Antibody Fv variants against the CHRD domain-containing protein of Aurantiacibacter atlanticus

Target sequence: MVLAQPVMAQQSVFIGVPMFSEYVPGNGGQENAAGDFDSEFDSANSRICYYLELNGVRNPIGLAIHRGEEGENGPQVVSLTLPNSPDEETCVTVDGDLIAEMAGARDDFYIIVTTPGNSDGAIRGQLSH

Starting Fv, with heavy (HC) and light (LC) chains each numbered sequentially: VH: QVQLLESGAVLARPGTSVKISCKASGFNIKIRTVHWVKQRPGQGLEWIGGNDRNSGEPMYDPKFQGRVTITADTSTSTVFMELSSLRSEDTAVYYCARVSDGYFDYWGQGTLVTVSS VL: DIQMTQSPSSLSASVGDRVTITCKASQDISKFLSWYQQKPEKAPKSLIYYASLLDDGVPSRFSGSGSGTDYTLTISSLQPEDFATYYCLQFYSTPLTFGGGTKVEIK

Modelled complex:
């Protein structure tokens, strides 16, 4: 019997990203700053839901995902909303094909938290970890 | 407020199984995982296992592999740990703990499991 | 498996003393180390993660340092409420492993 494969609704991929200042290329990060990003990448529903916890990050102004390998800066591909607290689950709408691409090629993407003094990120982490 | 509330103490016989629960409040257990830690009376802390937040698959310390199963019910926001083939050295307090950045930021109050013949 | 060797196993000190506790990893863990405090009959409480970052609400008398294989927790001026057992945890790779603990007793 050949089982008919359903049209694949992509299942959620859970991605946890430790973020540290040392991961920002060229010592561009904020000294003694760190963070944690825990997320569900839901390509089928075009959503990313997440928690963000920050330690020592002064004046965060942005949260974003960029295309780029470890050690390289690259273009922003997703703008994320900074949560109001570390215990608030925040969700944003993102193109499902982009979500699937990021979840399938985690080494090629990184997340950053930006501040006025750290334009390439105060802290950063690859989606692959 | 983040809270982890564990089920009550258990008295069990060797060779049987125990299943203890950890009800999580204040966060989504699908996204933030809960792991389990063992502490024998007068002894140190020992990691048992939990879901890897990057793969979503359960991982266990080899010492417990084959005897432990960690599951979750997202509709009740509850994580379970089942330990089978109980031995006297399984007498311990079992903590559930929430993972953040690879470490444990919130802990349950602990569940005492006593294994006696 | 990464083994964590914590020392000393116990110590006695007076209020106001500087206390130093060490953990040595069997391999480089790249600062993926956290410290916990556990009082009798209580769950552990997180103090420090990533070797040196204080968790929220932790008094500034606690500090952590180290890199590679050698890590240190310092209490700069011991207080009566610091009577507890302290553990390190490496979270560089699974299985996660704790140090054996250091019991701090107040004289």
């Amino acid at each position: 019997m050949v089982l008919a494969q359903p049209v694949m609704a992509q299942q959620s991929v859970f991605i946890g990203v430790p973020m540290f200042s040392e991961y920002v290329p060229g010592n561009g990060g904020q000294e003694n700053a760190a963070g944690d990003f825990d997320s569900e990448f839901d390509s089928a529903n075009s959503r990313i839901c997440y928690y963000l916890e920050l330690n020592g990050v002064r004046n965060p102004i942005g949260l974003a995902i960029h295309r780029g390998e470890e050690g390289e800066n690259g273009p922003q591909v997703v703008s994320l909303t900074l949560p109001n607290s570390p215990d608030e689950e925040t969700c944003v709408t993102v193109d499902g094909d982009l979500i699937a691409e990021m979840a399938g090629a985690r080494d090629d993407f990184y997340i950053i938290v930006t501040t006025p003094g750290n334009s390439d990120g105060a802290i950063r982490g690859q989606l692959s970890h | 407020q983040v809270q982890l509330l564990e089920s009550g103490a258990v008295l069990a016989r060797p060779g049987t199984s125990v299943k203890i629960s950890c009800k999580a409040s204040g966060f989504n257990i699908k996204i933030r995982t809960v792991h389990w830690v063992k502490q024998r009376p007068g002894q140190g802390l020992e990691w048992i296992g939990g879901n890897d937040r990057n793969s979503g698959e359960p991982m266990y310390d080899p010492k417990f592999q084959g005897r432990v199963t960690i599951t979750a019910d997202t509709s009740t926001s509850t994580v379970f740990m089942e330990l089978s083939s109980l031995r006297s050295e399984d007498t311990a307090v079992y903590y559930c703990a929430r993972v953040s950045d690879g470490y444990f930021d919130y802990w349950g109050q602990g569940t005492l499991v006593t294994v006696s013949s | 498996d990464i083994q964590m060797t914590q020392s000393p196993s116990s110590l006695s000190a007076s209020v106001g003393d500087r206390v130093t506790i060490t953990c040595k990893a069997s391999q480089d863990i790249s600062k993926f180390l956290s410290w916990y405090q556990q009082k009798p009959e209580k769950a552990p409480k997180s103090l420090i993660y990533y070797a040196s970052l204080l968790d929220d609400g932790v008094p500034s008398r606690f500090s952590g340092s180290g890199s590679g294989t050698d890590y240190t927790l310092t209490i700069s001026s011991l207080q009566p409420e610091d009577f507890a057992t302290y553990y390190c945890l490496q979270f560089y790779s699974t299985p996660l492993t704790f140090g054996g603990g250091t019991k701090v007793e107040i004289k």

Every structure and binding effect here is a computer prediction, not a measurement.

1. Q: How does HC p.Asp101Ser compare with the starting sequence? A: It ranks better and becomes the parent sequence. In CDR-H3, Asp101 lies against target Pro18 and Asp36, placing two negative charges close together. Serine gives up Pro18 but keeps the backbone hydrogen bond to Asp36, and adds hydrogen bonds to that residue and the target's Gly35 backbone. Replacing repulsion with hydrogen bonding probably explains the gain.

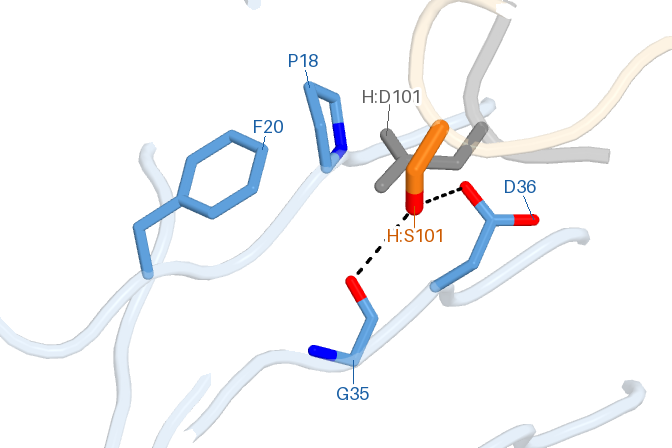
HC p.Asp101Ser near target Pro18, Phe20, Gly35 and Asp36, with the old side chain gray, the new one orange and the target blue. The close-ups each come from a single predicted structure, whose polar contacts are dashed; the description keeps to bonds found in a majority of the models.

2. Q: What follows from HC p.Ser101Phe/p.Gly102Phe with LC p.Asp55Ser? A: The variant is predicted to improve binding, and all three changes carry forward. HC Phe101 trades serine's added hydrogen bonds for packing across target Ala34, Gly35, Asp36 and Glu53, retaining the backbone bond. HC Phe102 reaches target Pro18, where glycine had no stable contact. LC position 55 makes no lasting contact in either form. Elsewhere, HC Arg32 loses its salt bridge to target Asp36, while it and HC Arg98 gain bridges to Asp87. Extra buried surface plausibly helps, though no change is isolated.

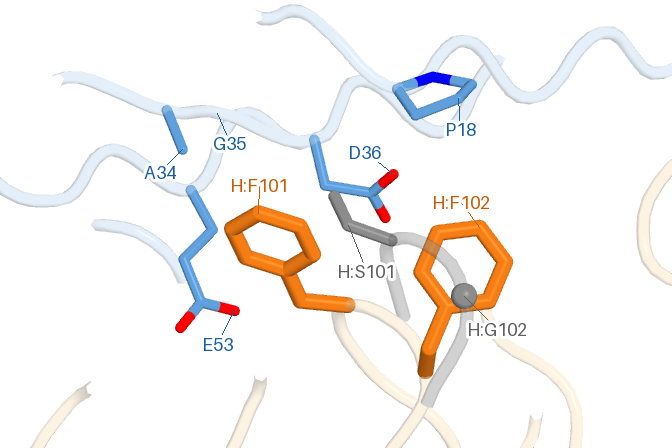
HC p.Ser101Phe/p.Gly102Phe with target Pro18, Ala34, Gly35, Asp36 and Glu53.

3. Q: How does HC p.Phe101Met fare? A: It ranks worse than the parent sequence. Methionine touches the same target residues and keeps the backbone bond, so the contacts do not explain the drop. A rigid, flat ring may suit this surface better than a flexible chain.

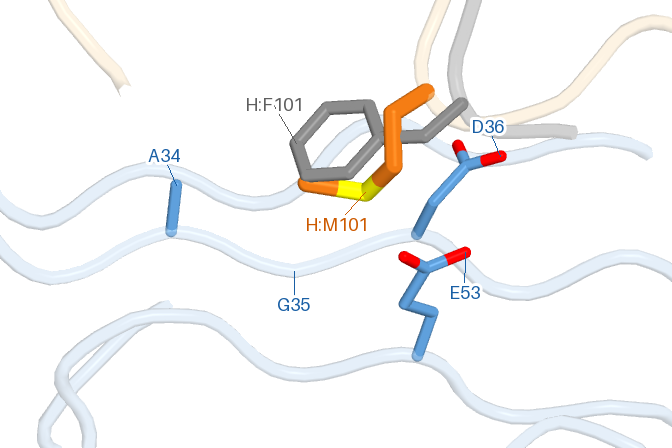
HC p.Phe101Met with target Ala34, Gly35, Asp36 and Glu53.

4. Q: What is the effect of HC p.Arg53Lys/p.Arg98Glu/p.Tyr106Glu? A: The combination is predicted to destabilize the complex. In CDR-H2, Lys53 preserves the salt bridges to target Asp36 and Asp38 but loses arginine's packing against Gly16 and Asp38. In CDR-H3, Glu98 forfeits the bridge to target Asp87, and Glu106 loses tyrosine's faint contact there. Adding acids near an acidic residue is a likely cost.

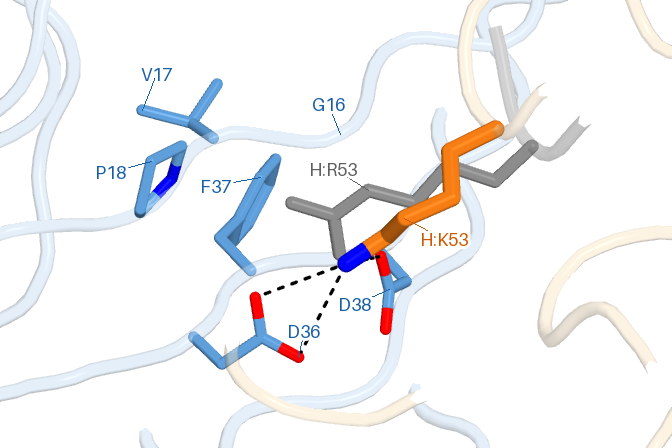
HC p.Arg53Lys with target Gly16, Val17, Pro18, Asp36, Phe37 and Asp38.

5. Q: What does HC p.Phe27Asp do? A: It is inferior by the score. Both side chains only graze target Tyr51, but nearby HC Arg32 loses its packing against target Asp38 and its bridge to Asp87. Phe27 may act indirectly, by supporting the shape of CDR-H1.

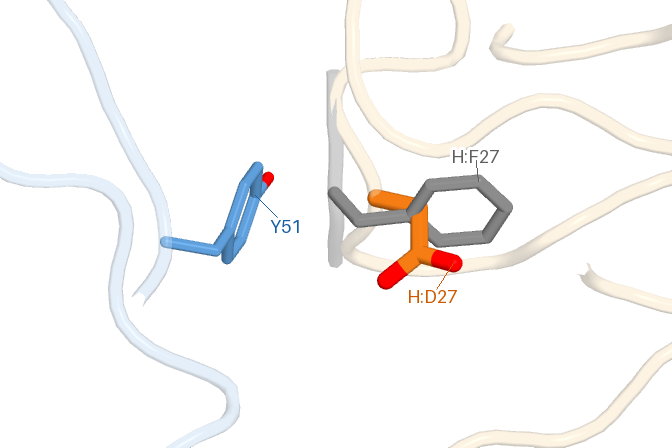
HC p.Phe27Asp beside target Tyr51.

6. Q: Where does HC p.Phe101Tyr rank? A: It ranks worse. Tyrosine still covers target Ala34, Gly35 and Asp36 but no longer Glu53, and HC Arg32 loses its links to target Pro86 and Asp87. The added hydroxyl gains no hydrogen bond and may disturb the ring's seating.

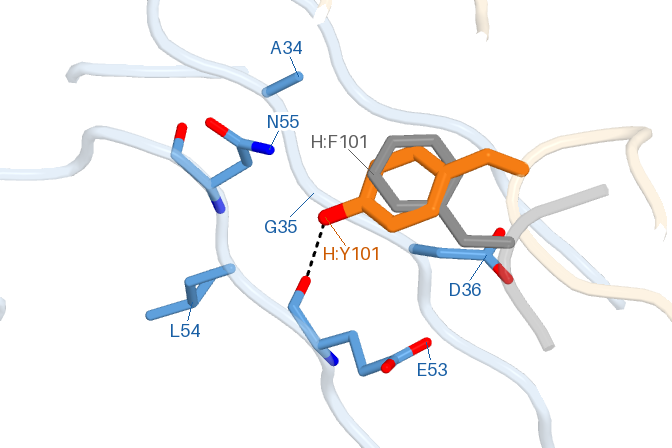
HC p.Phe101Tyr with target Ala34, Gly35, Asp36, Glu53, Leu54 and Asn55.

7. Q: How does HC p.Phe27Gly with LC p.Leu53Ile/p.Leu54Glu perform? A: It ranks far worse. In CDR-L2, position 53 switches from target Asn55 to Phe20, while position 54 still only brushes Asn55. HC position 27 stays marginal to target Tyr51, yet HC Asn28 and Ile31 lose packing against target Glu89 and Cys49, respectively. Glycine may loosen CDR-H1, although the LC changes could also contribute.

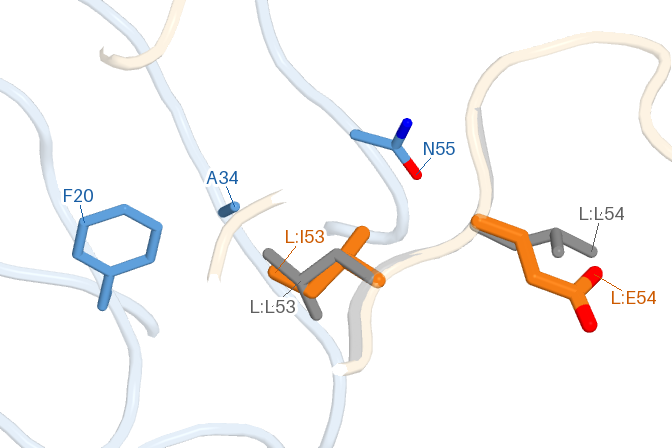
LC p.Leu53Ile/p.Leu54Glu with target Phe20, Ala34 and Asn55, the old binder overlaid on the new pose.

8. Q: What comes of HC p.Tyr106Leu? A: It ranks about the same, and the parent sequence is kept. Tyrosine's slight contact with target Asp87 disappears, as does the bridge from HC Arg32 to that residue, while HC Asn54 and Tyr103 gain hydrogen bonds to target His129 and Glu53, respectively. The ring at 106 appears dispensable.

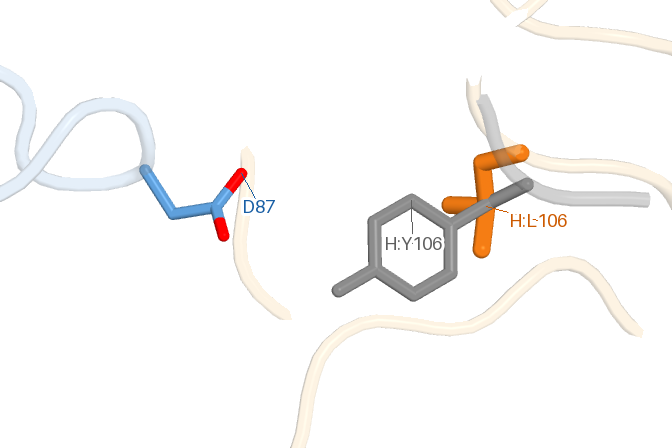
HC p.Tyr106Leu near target Asp87.

9. Q: How does HC p.Ser100Met affect the complex? A: It is predicted to destabilize it. Ser100 in CDR-H3 hydrogen-bonds to target Glu53, whereas methionine merely rests against it. The carboxylate presumably prefers a small donor to a larger nonpolar neighbor.

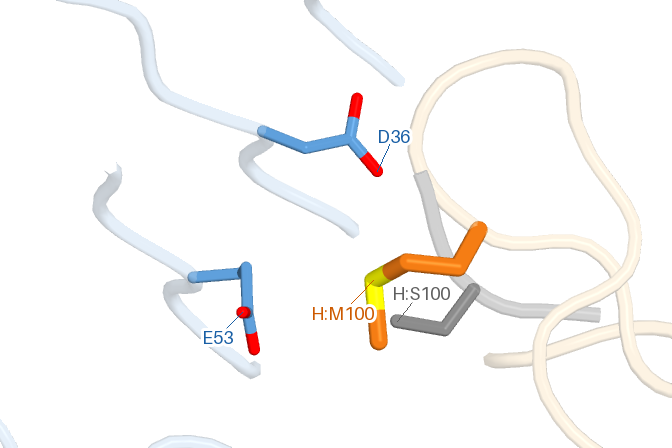
HC p.Ser100Met with target Asp36 and Glu53.

10. Q: What happens with HC p.Phe101Gln/p.Tyr103Asn/p.Tyr106Asn? A: The variant is inferior by the score. Gln101 keeps the backbone bond and contact with target Asp36 and Glu53 but leaves Ala34 and Gly35. The asparagines lose the tyrosines' light contacts with target Glu53 and Asp87. Reduced packing in CDR-H3 is a plausible cause, though it cannot be assigned to one change.

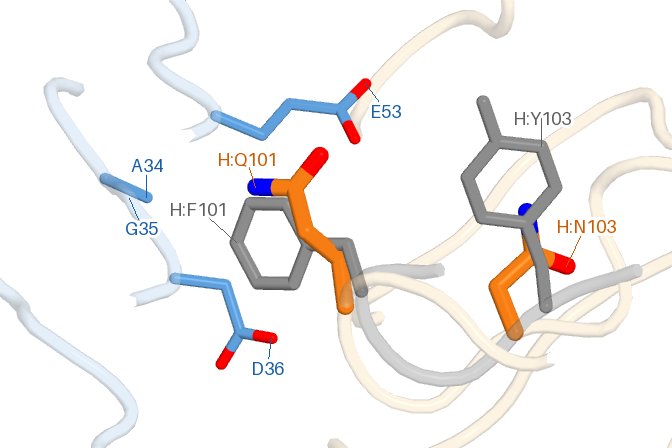
HC p.Phe101Gln/p.Tyr103Asn with target Ala34, Gly35, Asp36 and Glu53.

11. Q: How does HC p.Arg53His/p.Asn54Arg/p.Phe101Leu compare? A: It is predicted to impair binding. His53, usually uncharged, loses the bridges to target Asp36 and Asp38. Arg54 lies against target Gly16 without asparagine's hydrogen bond to its backbone. Leu101 reaches target Asn55 but gives up Ala34 and the backbone bond to Asp36. Each change removes a polar interaction, so any could contribute.

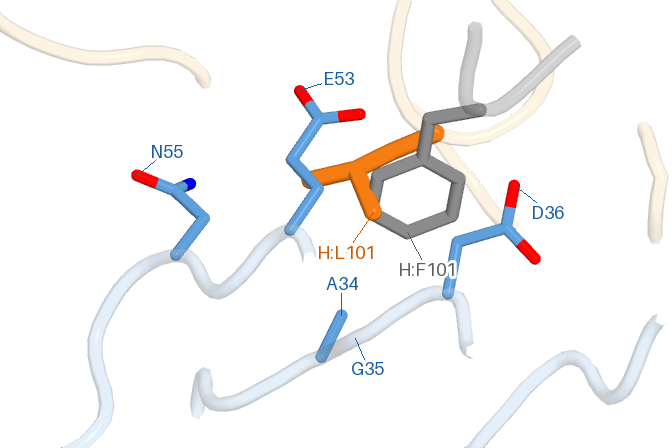
HC p.Phe101Leu with target Ala34, Gly35, Asp36, Glu53 and Asn55.

12. Q: What is predicted for HC p.Lys30Met/p.Arg98Lys/p.Phe102Gln? A: The variant ranks worse. Met30 in CDR-H1 stays against target Phe14 but cannot form lysine's salt bridge to Glu40. Lys98, though still positive, loses the bridge to target Asp87, and Gln102 keeps contact with target Pro18. The lost charge pairs are likely culprits, with arginine's longer reach perhaps mattering at 98.

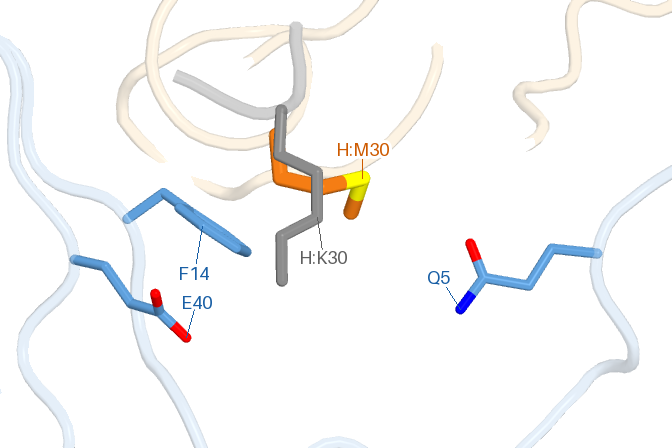
HC p.Lys30Met with target Gln5, Phe14 and Glu40.

13. Q: What results from HC p.Phe27Ala? A: It is predicted to impair binding. Contact with target Tyr51 remains slight. HC Tyr103 and Tyr106 gain hydrogen bonds, and HC Arg32 loses its bridge to target Asp87, but that loss is tolerated in variant 8, so the contacts explain little. Since aspartate, alanine and glycine at 27 all appear in poorer variants, the ring probably has a structural role.

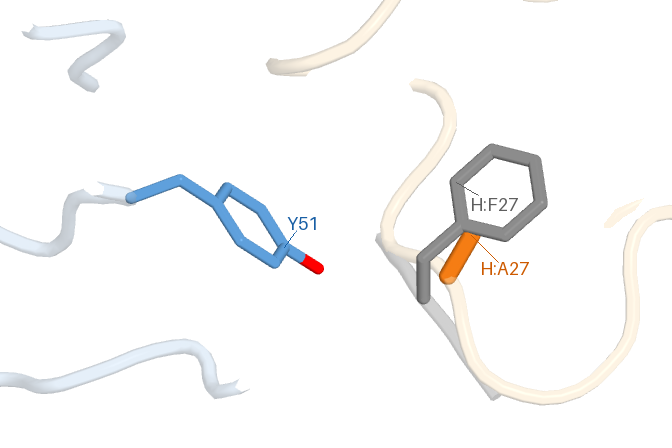
HC p.Phe27Ala beside target Tyr51.

14. Q: Where does HC p.Lys30Tyr/p.Arg32Met/p.Phe101Gln stand? A: It is far inferior by the score. Tyr30 touches target Phe14 and Glu40 without a salt bridge. Met32 retains packing against target Asp38 and Tyr51 but loses the bridges to Asp38 and Asp87 and the hydrogen bond to the Pro86 backbone. Gln101 leaves target Ala34 and Glu53, and HC Arg98 also parts from Asp87. Packing alone seems a poor substitute for charge pairing here, though the changes are not separated.

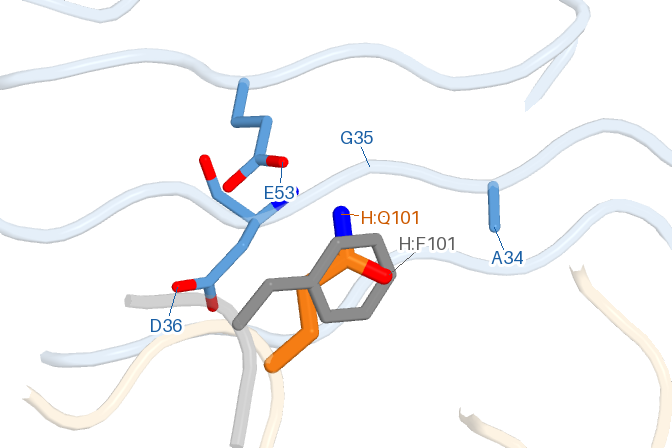
HC p.Phe101Gln with target Ala34, Gly35, Asp36 and Glu53.

15. Q: How does HC p.Asn28Lys/p.Arg32Gly/p.Tyr103Arg fare? A: It ranks worse, and the pose shifts. Lys28 loses asparagine's hydrogen bonds to target Tyr51 and Glu89, and Gly32 surrenders all of arginine's contacts. Arg103 finds no stable partner, where tyrosine brushed target Glu53. HC Lys30 moves from target Phe14 toward Asp38 and Tyr51, suggesting that CDR-H1 has lost its anchoring.

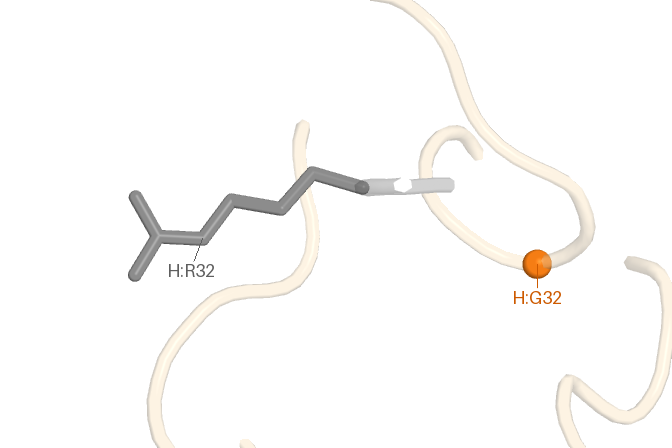
HC p.Arg32Gly, with the old binder overlaid on the new pose and no target residue near enough to draw.

16. Q: What does HC p.Tyr103Arg do alone? A: It is superior by the score and becomes the parent sequence. Arginine turns a glancing contact with target Glu53 into a salt bridge, which apparently outweighs HC Arg53 losing its packing against target Asp38. The same change forms no bridge in the shifted pose of variant 15, showing how a combination can hide a useful change.

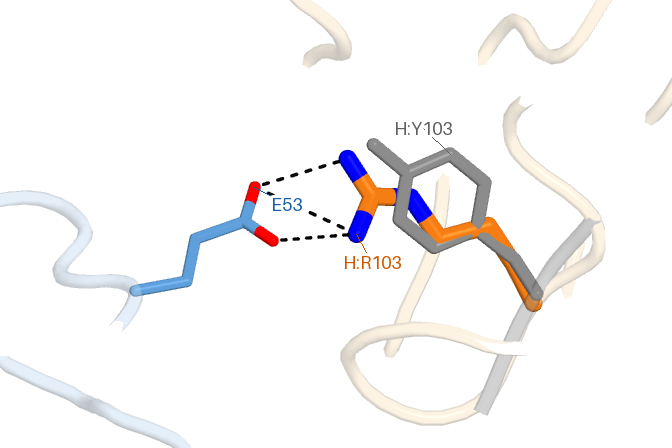
HC p.Tyr103Arg beside target Glu53.

17. Q: What is the effect of LC p.Tyr50Arg? A: It ranks about the same and is not carried forward. Tyrosine and arginine both lie against target Phe20 from CDR-L2, and arginine forms no bridge to nearby target Glu22. Positive charge without a partner seems to add little.

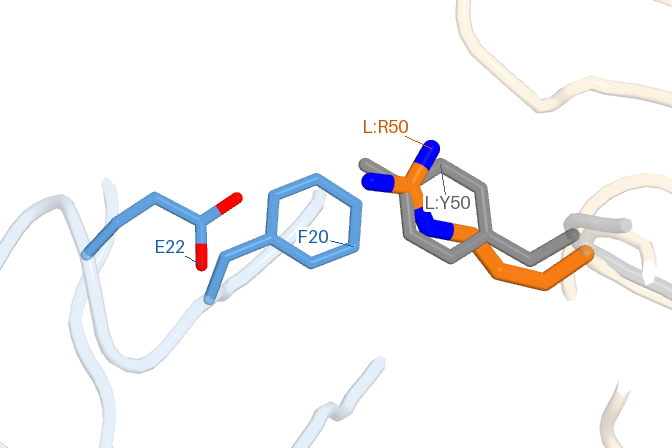
LC p.Tyr50Arg with target Phe20 and Glu22.

The best design is variant 16, which carries HC p.Asp101Phe/p.Gly102Phe/p.Tyr103Arg and LC p.Asp55Ser. It ranks far better than the start, with a confidently predicted interface.

Its sequence: VH: QVQLLESGAVLARPGTSVKISCKASGFNIKIRTVHWVKQRPGQGLEWIGGNDRNSGEPMYDPKFQGRVTITADTSTSTVFMELSSLRSEDTAVYYCARVSFFRFDYWGQGTLVTVSS VL: DIQMTQSPSSLSASVGDRVTITCKASQDISKFLSWYQQKPEKAPKSLIYYASLLSDGVPSRFSGSGSGTDYTLTISSLQPEDFATYYCLQFYSTPLTFGGGTKVEIK

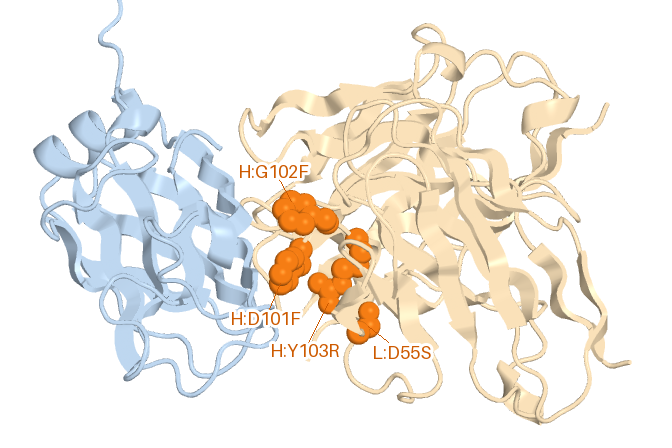
The final complex, target pale blue and binder pale orange, with side chains that differ from the start as orange spheres.

The predictions favor a binder that meets this target's acidic, mostly β-strand face with well-placed positive charges, chiefly from the heavy chain. HC Lys30 pairs with target Glu40, HC Arg32 with Asp38, Glu53 and Asp87, HC Arg53 with Asp36 and Asp38, HC Arg98 with Asp87, and HC Arg103 with Glu53. Of these, only Arg103 is tested alone.

Small polar side chains suit HC positions 28, 54 and 100, which hydrogen-bond to target Tyr51 and Glu89, the Gly16 backbone, and Glu53, respectively. Phenylalanine is favored at HC 101, over target Ala34 to Asp36, and HC Phe102 covers target Pro18. HC Ile31 adds nonpolar packing beside target Cys49 and Tyr51. HC 106 tolerates leucine, and LC 50 tolerates arginine.

The predictions disfavor acids facing the target's carboxylates, removal of the paired basic residues, methionine at HC 100, and even close substitutes for HC Phe101. They also disfavor small replacements for HC Phe27, although it hardly meets the target.